How can a small helical protein grip a surface where greasy rings lie beside charged side chains and exposed backbone? It has to cover the nonpolar parts while giving hydrogen-bond partners to the polar groups it takes out of water. That is the problem this site on a bacterial cupin type-2 domain-containing protein poses to an 81-residue minibinder. All structures and binding outcomes here are computed, not measured.

Target sequence: MKITNKLPVKNSKVNIKEKLELFHDYWNPRIVGELNGQYVKLAKFKGEFIWHKHEHEDELFLVIDGEFDMEFPDKTITVKEGEFLIVSAGVEHRSVARKEVSVLVFEPQSTINTGEVKNERTKEELETI

Starting binder: DAVSEHRRGFRRFMEAPPGNAREARRVARRIVRESFRAARRERASREEVAEVRQPARNLYSYVREKYENPGSPFSRAAASF

Here is the predicted structure of the unmutated complex.
């Protein structure tokens, strides 16, 4: 769990491979940068996430290594290494990864605090690395 | 075509969401049935029928999670994705 007061890095490069070596859990994004009120996050997926939507935020998913399926109730899109997909605000979706995939997620900072339902869990902070 | 029939059915589902799990399952099964019937009327190839099968599985998964398993730890929106 996050135990440091690190701030996202600016005016310096971020090595994505090095950052991805710092964690091994799934479905638990780490913040590696921020700009214009948005976070740059890295995450690893394996298995199936939940069906959900964000009423007011678009989300970008860029595959760094591996591939995964973005499921929508009416279609499925496979996103492969070097490709990205943007899920529009209000659209139901879930990520499915048969094997580990490493993903960069770019989205508004509000996404952390404004999921579909507010509860005690929505105030939990993500680790910055 | 059959994929378009599924999309139209799902659009209607979202515009007037069913009020309970039983009704949601009934509507979802109707959407899927109608899309496969459309495939048969159009003499769809095996590849075209396969294209309808994935949306059908997705719709059933969506309905199960949103209506039948509302207590799932992940039924609420996650912090991201």
């Amino acid at each position: 769990m996050k135990i440091t007061n690190k701030l996202p890095v600016k005016n310096s490069k971020v090595n994505i491979k090095e950052k991805l070596e710092l964690f091994h859990d799934y479905w638990n994004p780490r913040i590696v940068g921020e700009l214009n009120g948005q976070y740059v996050k890295l995450a690893k997926f394996k298995g199936e996430f939940i069906w959900h939507k964000h009423e007011h935020e678009d989300e970008l998913f860029l595959v760094i290594d591996g591939e995964f399926d973005m499921e929508f109730p009416d279609k499925t899109i496979t996103v492969k290494e070097g490709e990205f997909l943007i899920v529009s605000a209000g659209v139901e979706h879930r990520s499915v990864a048969r094997k580990e995939v490493s993903v960069l997620v770019f989205e508004p900072q509000s996404t952390i605090n404004t999921g579909e339902v507010k509860n005690e869990r929505t105030k939990e902070e993500l680790e910055t690395i | 075509d059959a994929v378009s029939e599924h999309r139209r059915g799902f659009r209607r589902f979202m515009e007037a969401p069913p009020g309970n799990a039983r009704e949601a399952r009934r509507v979802a099964r109707r959407i899927v049935r109608e899309s496969f019937r459309a495939a048969r009327r159009e003499r769809a190839s095996r590849e075209e029928v396969a294209e309808v099968r994935q949306p059908a599985r997705n719709l059933y998964s969506y309905v199960r999670e949103k209506y039948e398993n509302p207590g799932s730890p992940f039924s609420r929106a996650a912090a991201s994705f």

Each mutant is made from, and compared with, the current lead, which is at first the starting binder. A substitution is carried forward only if it improves predicted binding.

Binder R7, in helix 1, rests against target D74. True or false: R7Y weakens predicted binding to the target.

Result: True, it is predicted to weaken. The mutant has no reliable modelled placement on the target, so contacts cannot explain the loss. A rigid ring may be a poor substitute for arginine's flexible, positive side chain beside an aspartate.

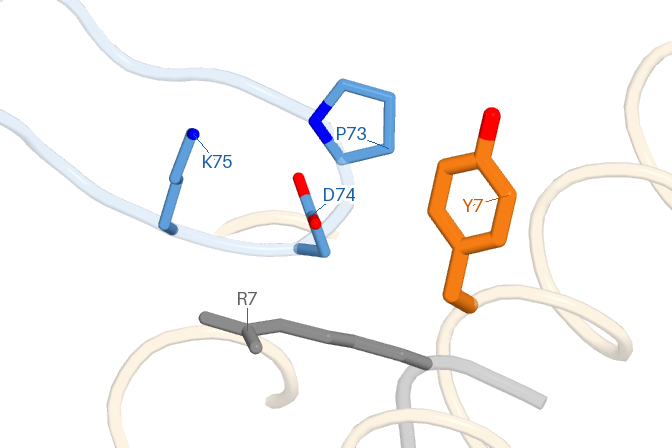
Binder R7Y near target P73, D74 and K75, with the old side chain gray, the new one orange and target residues blue. Dashes in these pictures mark polar contacts in a single prediction; some don't hold up in repeat predictions, and the text doesn't count them.

Binder F10, also in helix 1, lies against target P73. How is predicted binding affected by F10Y?

Result: Positively, and by a large margin, so this mutant becomes the current lead. Y10 keeps the contact with target P73 and also reaches D74. The added hydroxyl probably suits the polar edge of this loop while the ring still covers the proline.

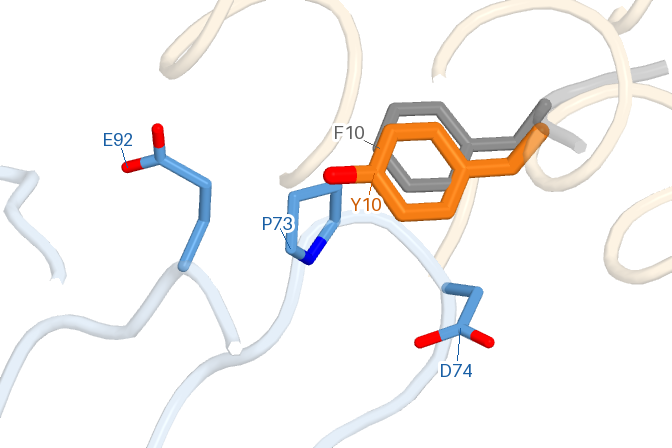
Binder F10Y beside target P73, D74 and E92.

Binder F81, at the end of the chain, nestles among target W27, P29, A43, F45 and F49. Would F81T make a stronger or a weaker candidate for binding?

Result: Neither; it seems equivalent in the prediction, and F81 stays. T81 makes no lasting contact with the target, and the binder shifts position. The contacts do not explain why leaving so hydrophobic a pocket is tolerated.

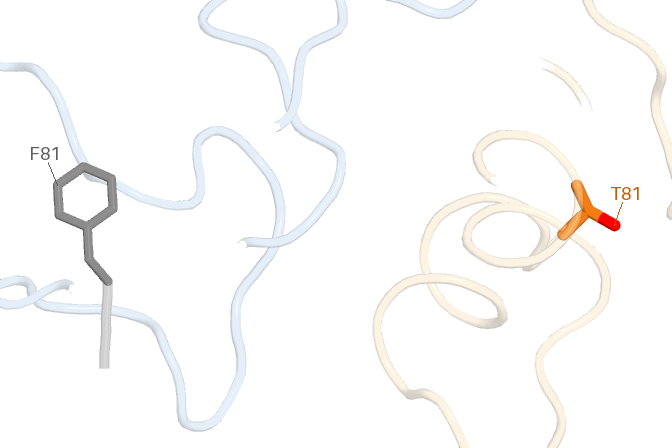
Binder F81T, with the old binder laid onto the new pose and no target residue close enough to draw.

Binder S61, in helix 3, touches target W51 and hydrogen-bonds to it. Where does S61L land relative to the current lead?

Result: Far below it in predicted binding. L61 only grazes target W51 and R94. Binder Y62 also loses its hydrogen bond to target E92, and binder R57 comes close to the similarly charged target R94. Leucine lacks the hydroxyl, and its bulk probably disturbs the surrounding fit.

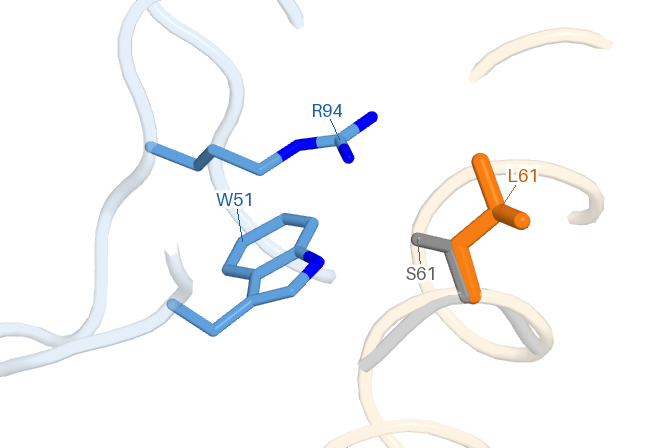
Binder S61L beside target W51 and R94.

Binder Y62, in helix 3, sits against target W51, P73 and E92 and hydrogen-bonds to E92. Is predicted binding worse or better with Y62R?

Result: Much worse. No dependable bound arrangement emerges. Although arginine could in principle pair with the glutamate, it lacks the aromatic face that probably fits against the tryptophan and proline.

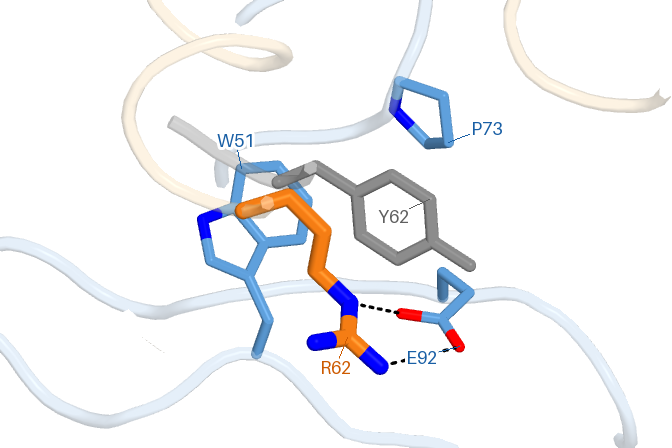
Binder Y62R among target W51, P73 and E92.

R7I puts a branched hydrocarbon where the binder's arginine meets target D74. Does this mutant bind more tightly than the current lead?

Result: No, it is predicted to bind far less tightly. I7 hardly reaches D74. Isoleucine gives up both length and positive charge, either of which may matter next to this acidic residue.

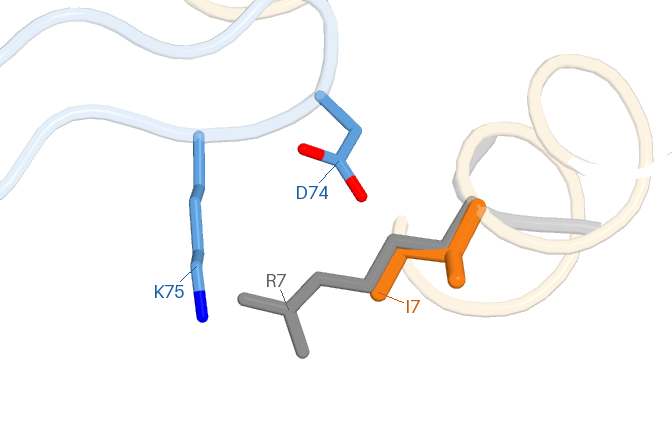
Binder R7I near target D74 and K75.

Binder E65, in helix 3, contacts target I50 and W51 and hydrogen-bonds to the W51 backbone. True or false: E65K makes a weaker binder.

Result: True, it is predicted to become much weaker. The mutant cannot be placed on the target with confidence. Glutamate can accept a hydrogen bond from a backbone NH, whereas charged lysine cannot, which is a plausible cause.

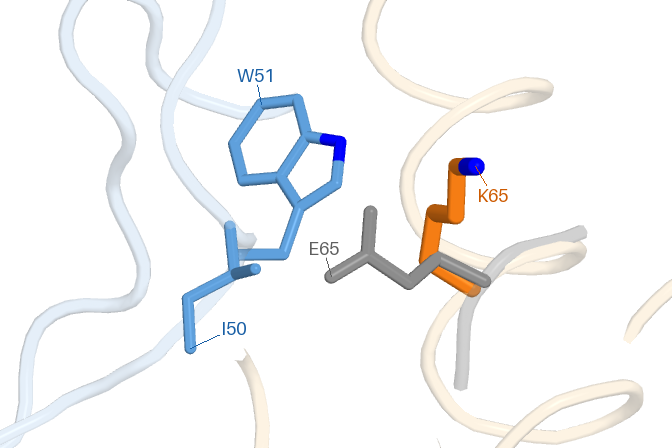
Binder E65K beside target I50 and W51.

E65Q puts a neutral amide in place of that same binder glutamate, which lies along target I50 and W51. How is predicted binding affected?

Result: It isn't, really, and the current lead keeps E65. Q65 preserves both contacts and the hydrogen bond to the W51 backbone. This suggests that an accepting oxygen at the proper reach matters more than a negative charge.

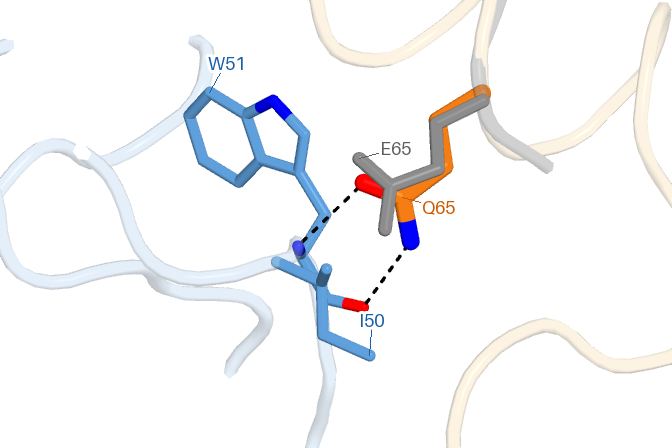
Binder E65Q beside target I50 and W51.

Binder Y10 covers target P73 and D74. Would Y10H make a stronger or a weaker candidate for binding?

Result: Far weaker, the prediction suggests, and the bound position is uncertain. Histidine's ring is smaller and more polar than that of phenylalanine or tyrosine, so it may cover the proline less well than either.

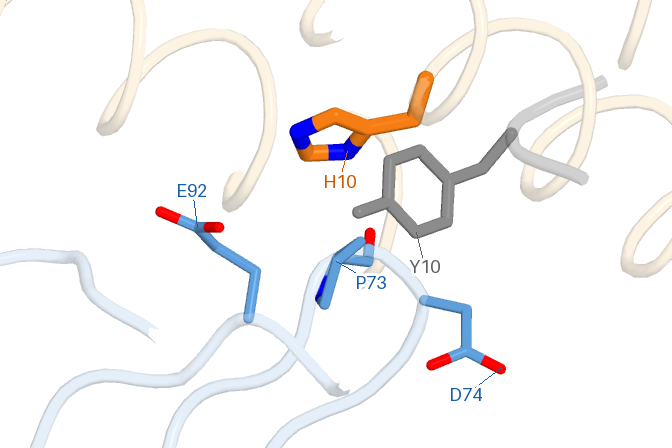
Binder Y10H near target P73, D74 and E92.

Binder F74, in helix 4, has no consistent contact with the target in the current lead. Where does F74K land relative to that lead?

Result: On par in predicted binding, so it is not adopted. K74 lies against target I50, perhaps through the hydrocarbon part of its side chain. That such different residues fare alike suggests this position contributes little.

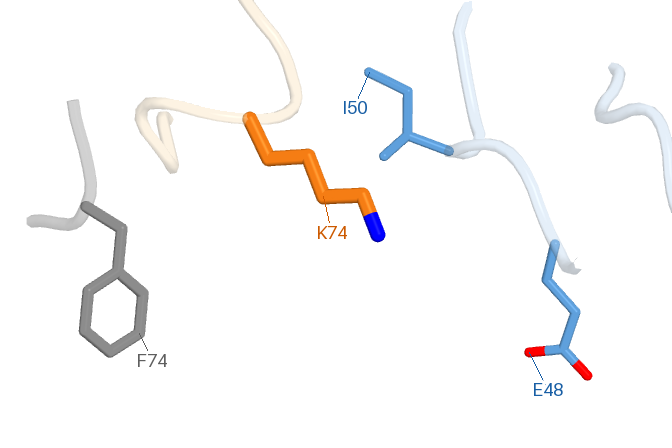
Binder F74K near target E48 and I50, with the old binder laid onto the new pose.

Y62W enlarges the binder ring that meets target W51 and P73 and hydrogen-bonds to E92. Is predicted binding worse or better?

Result: Neither; it is about unchanged, and Y62 stays. W62 keeps the same partners and the bond to E92, so another aromatic donor appears to serve. The binder shifts, however, and its F81 loses touch with target W27, P29 and F45, again hinting that those contacts are dispensable.

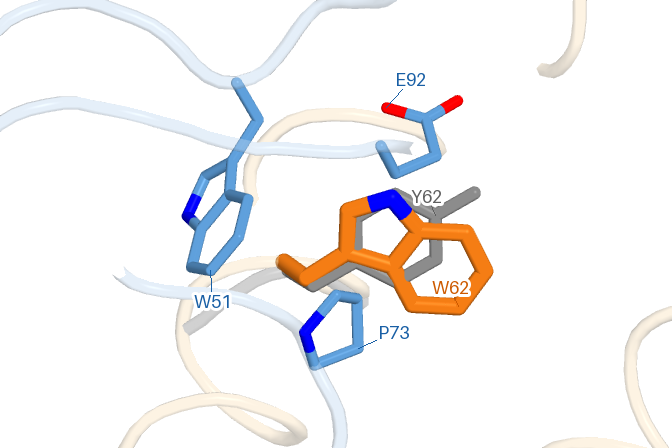
Binder Y62W among target W51, P73 and E92.

R7N replaces the binder arginine lying against target D74 with a short, neutral amide. Does this mutant bind more tightly than the current lead?

Result: No, its computed binding is far weaker. N7 only brushes D74, and binder H6 loses its hydrogen bond to the backbone of target P73. Polarity alone seems insufficient: tyrosine, isoleucine and asparagine all lack arginine's combination of reach and charge.

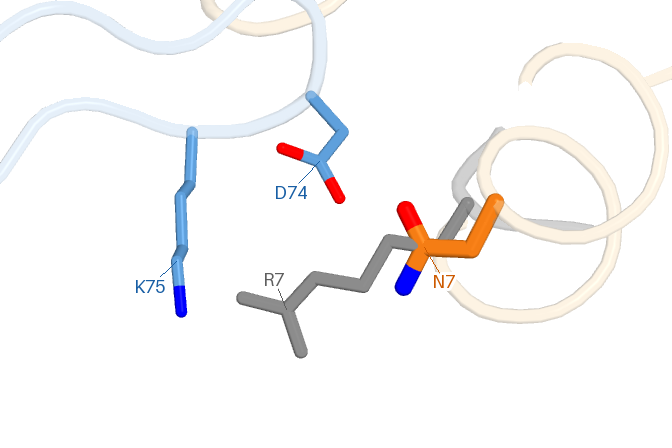
Binder R7N near target D74 and K75.

Binder S80, in helix 4, makes no persistent contact with the target. True or false: S80T weakens binding.

Result: False; predicted binding barely shifts, and S80 is retained. T80 skims target K41, E59, E107 and I112. The extra methyl group probably buries too little surface to matter.

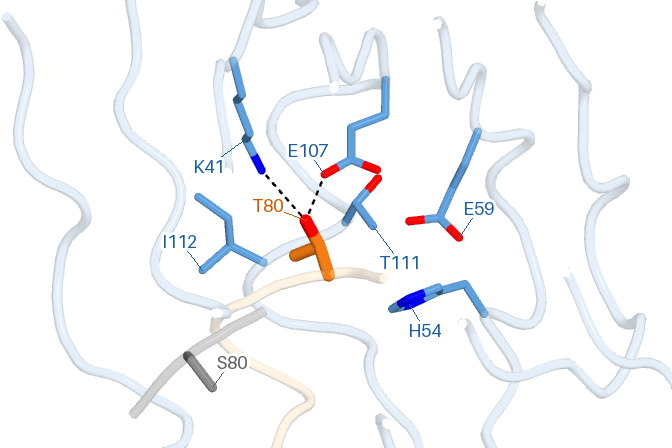
Binder S80T near target K41, H54, E59, E107, T111 and I112, with the old binder laid onto the new pose.

E65R puts a long, positive side chain where the binder's glutamate touches target I50 and W51 and bonds to the W51 backbone. How is predicted binding affected?

Result: Negatively. R65 still touches W51 but loses I50 and the backbone bond. Binder Y62 also loses its bond to target E92, while binder F81 gains a contact with target F61. Like lysine, arginine lacks the accepting oxygen shared by glutamate and glutamine, which likely accounts for the decline.

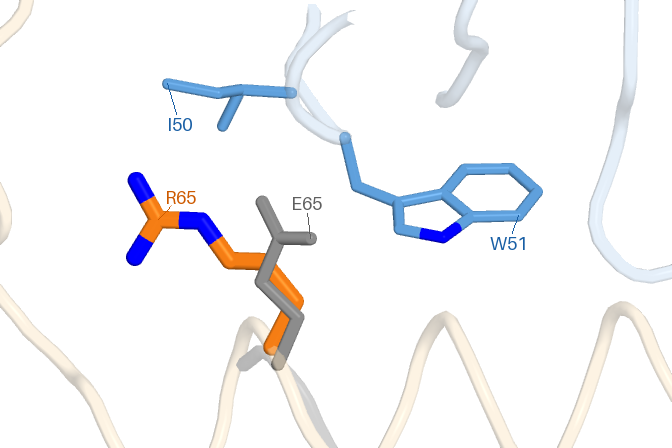
Binder E65R beside target I50 and W51.

Y62D places a small acid where the binder's tyrosine meets target W51, P73 and E92. Would this make a stronger or a weaker candidate for binding?

Result: Much weaker, by prediction, with no trustworthy model of the complex. Aspartate removes the aromatic surface that tyrosine and tryptophan both supply, and it may also repel target E92.

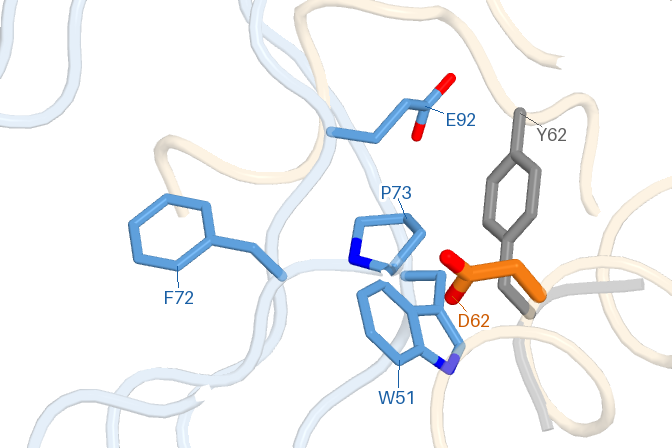
Binder Y62D near target W51, F72, P73 and E92, with the mutant laid onto the earlier design's pose.

Binder N58, in helix 3, fits against target W51, E71 and P73, and hydrogen-bonds to T76 and the backbones of F72 and K75. Where does N58Y land relative to the current lead?

Result: Far below it in predicted binding. How the mutant would sit is unresolved. Asparagine's compact amide can donate and accept hydrogen bonds through separate atoms, and tyrosine probably can neither reproduce that network nor fit the space.

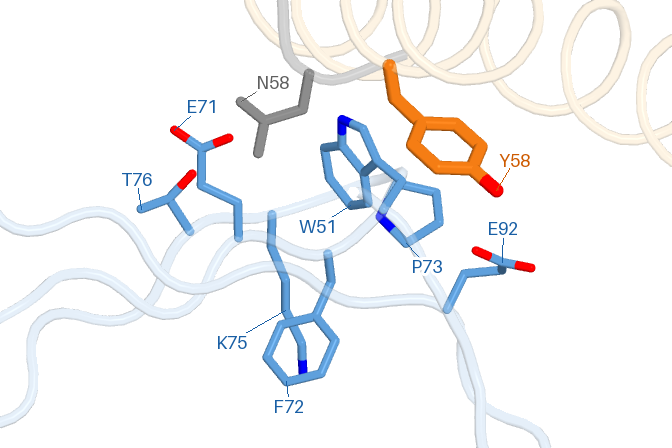
Binder N58Y among target W51, E71, F72, P73, K75, T76 and E92.

Binder P55, in helix 3, leans on target D74. Is predicted binding worse or better with P55N?

Result: Better, and this mutant becomes the current lead. N55 keeps the contact and adds a hydrogen bond to the D74 backbone, and binder R7 gains one to that backbone too. Proline has no donor to offer, so asparagine probably helps by satisfying this loop's exposed polar groups.

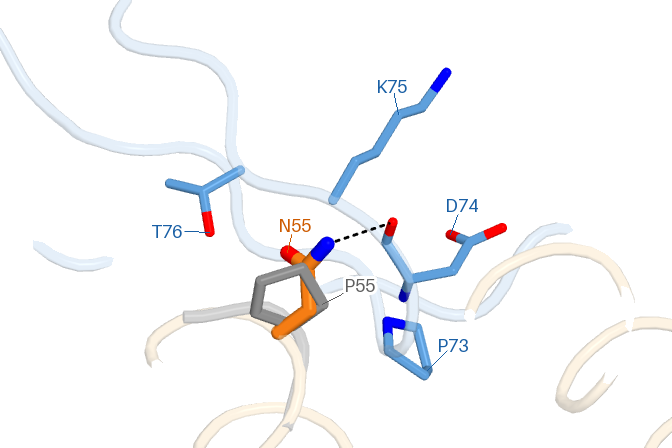
Binder P55N beside target P73, D74, K75 and T76.

The best design overall is F10Y+P55N. It is predicted to bind far better than the starting binder, and its interface is modelled with confidence.

Final binder: DAVSEHRRGYRRFMEAPPGNAREARRVARRIVRESFRAARRERASREEVAEVRQNARNLYSYVREKYENPGSPFSRAAASF

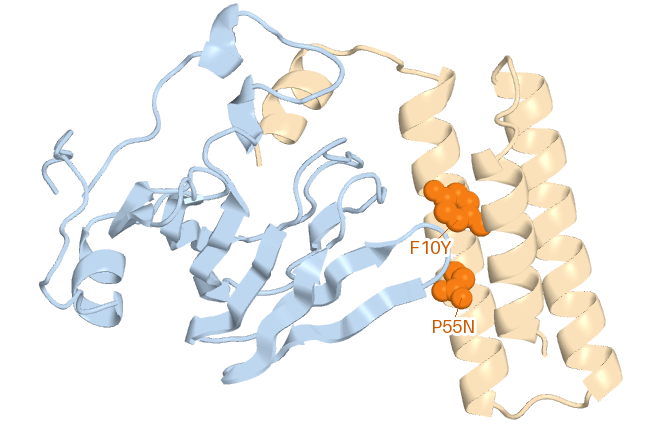
The whole final complex, with the target pale blue, the binder pale orange and the side chains changed by F10Y+P55N as orange spheres.

What does this target want from a binder? The predictions favor a grip by helices 1 and 3 on two neighboring patches, the target's P73–D74 loop and its I50–W51 segment.

At the loop, they favor a long, positive arginine at binder position 7 and a six-membered aromatic ring at 10, with tyrosine ahead of phenylalanine. Compact amides at binder positions 55 and 58 supply hydrogen bonds to the target backbone, as does binder H6, which is not itself varied.

Around target W51, they favor a small, hydrogen-bonding serine at binder position 61, an aromatic donor such as tyrosine or tryptophan at 62, and an acceptor such as glutamate or glutamine at 65. Binder K66 forms a modelled salt bridge with target E92, though its importance is untested. Binder positions 74, 80 and 81 each tolerate the one substitution tried, despite the extensive contacts of F81.

The predictions argue against replacing the binder's arginine at 7 with a neutral residue, shrinking the ring at 10, adding bulk at 58 or 61, trading the ring at 62 for a charged side chain, or putting a positive residue at 65.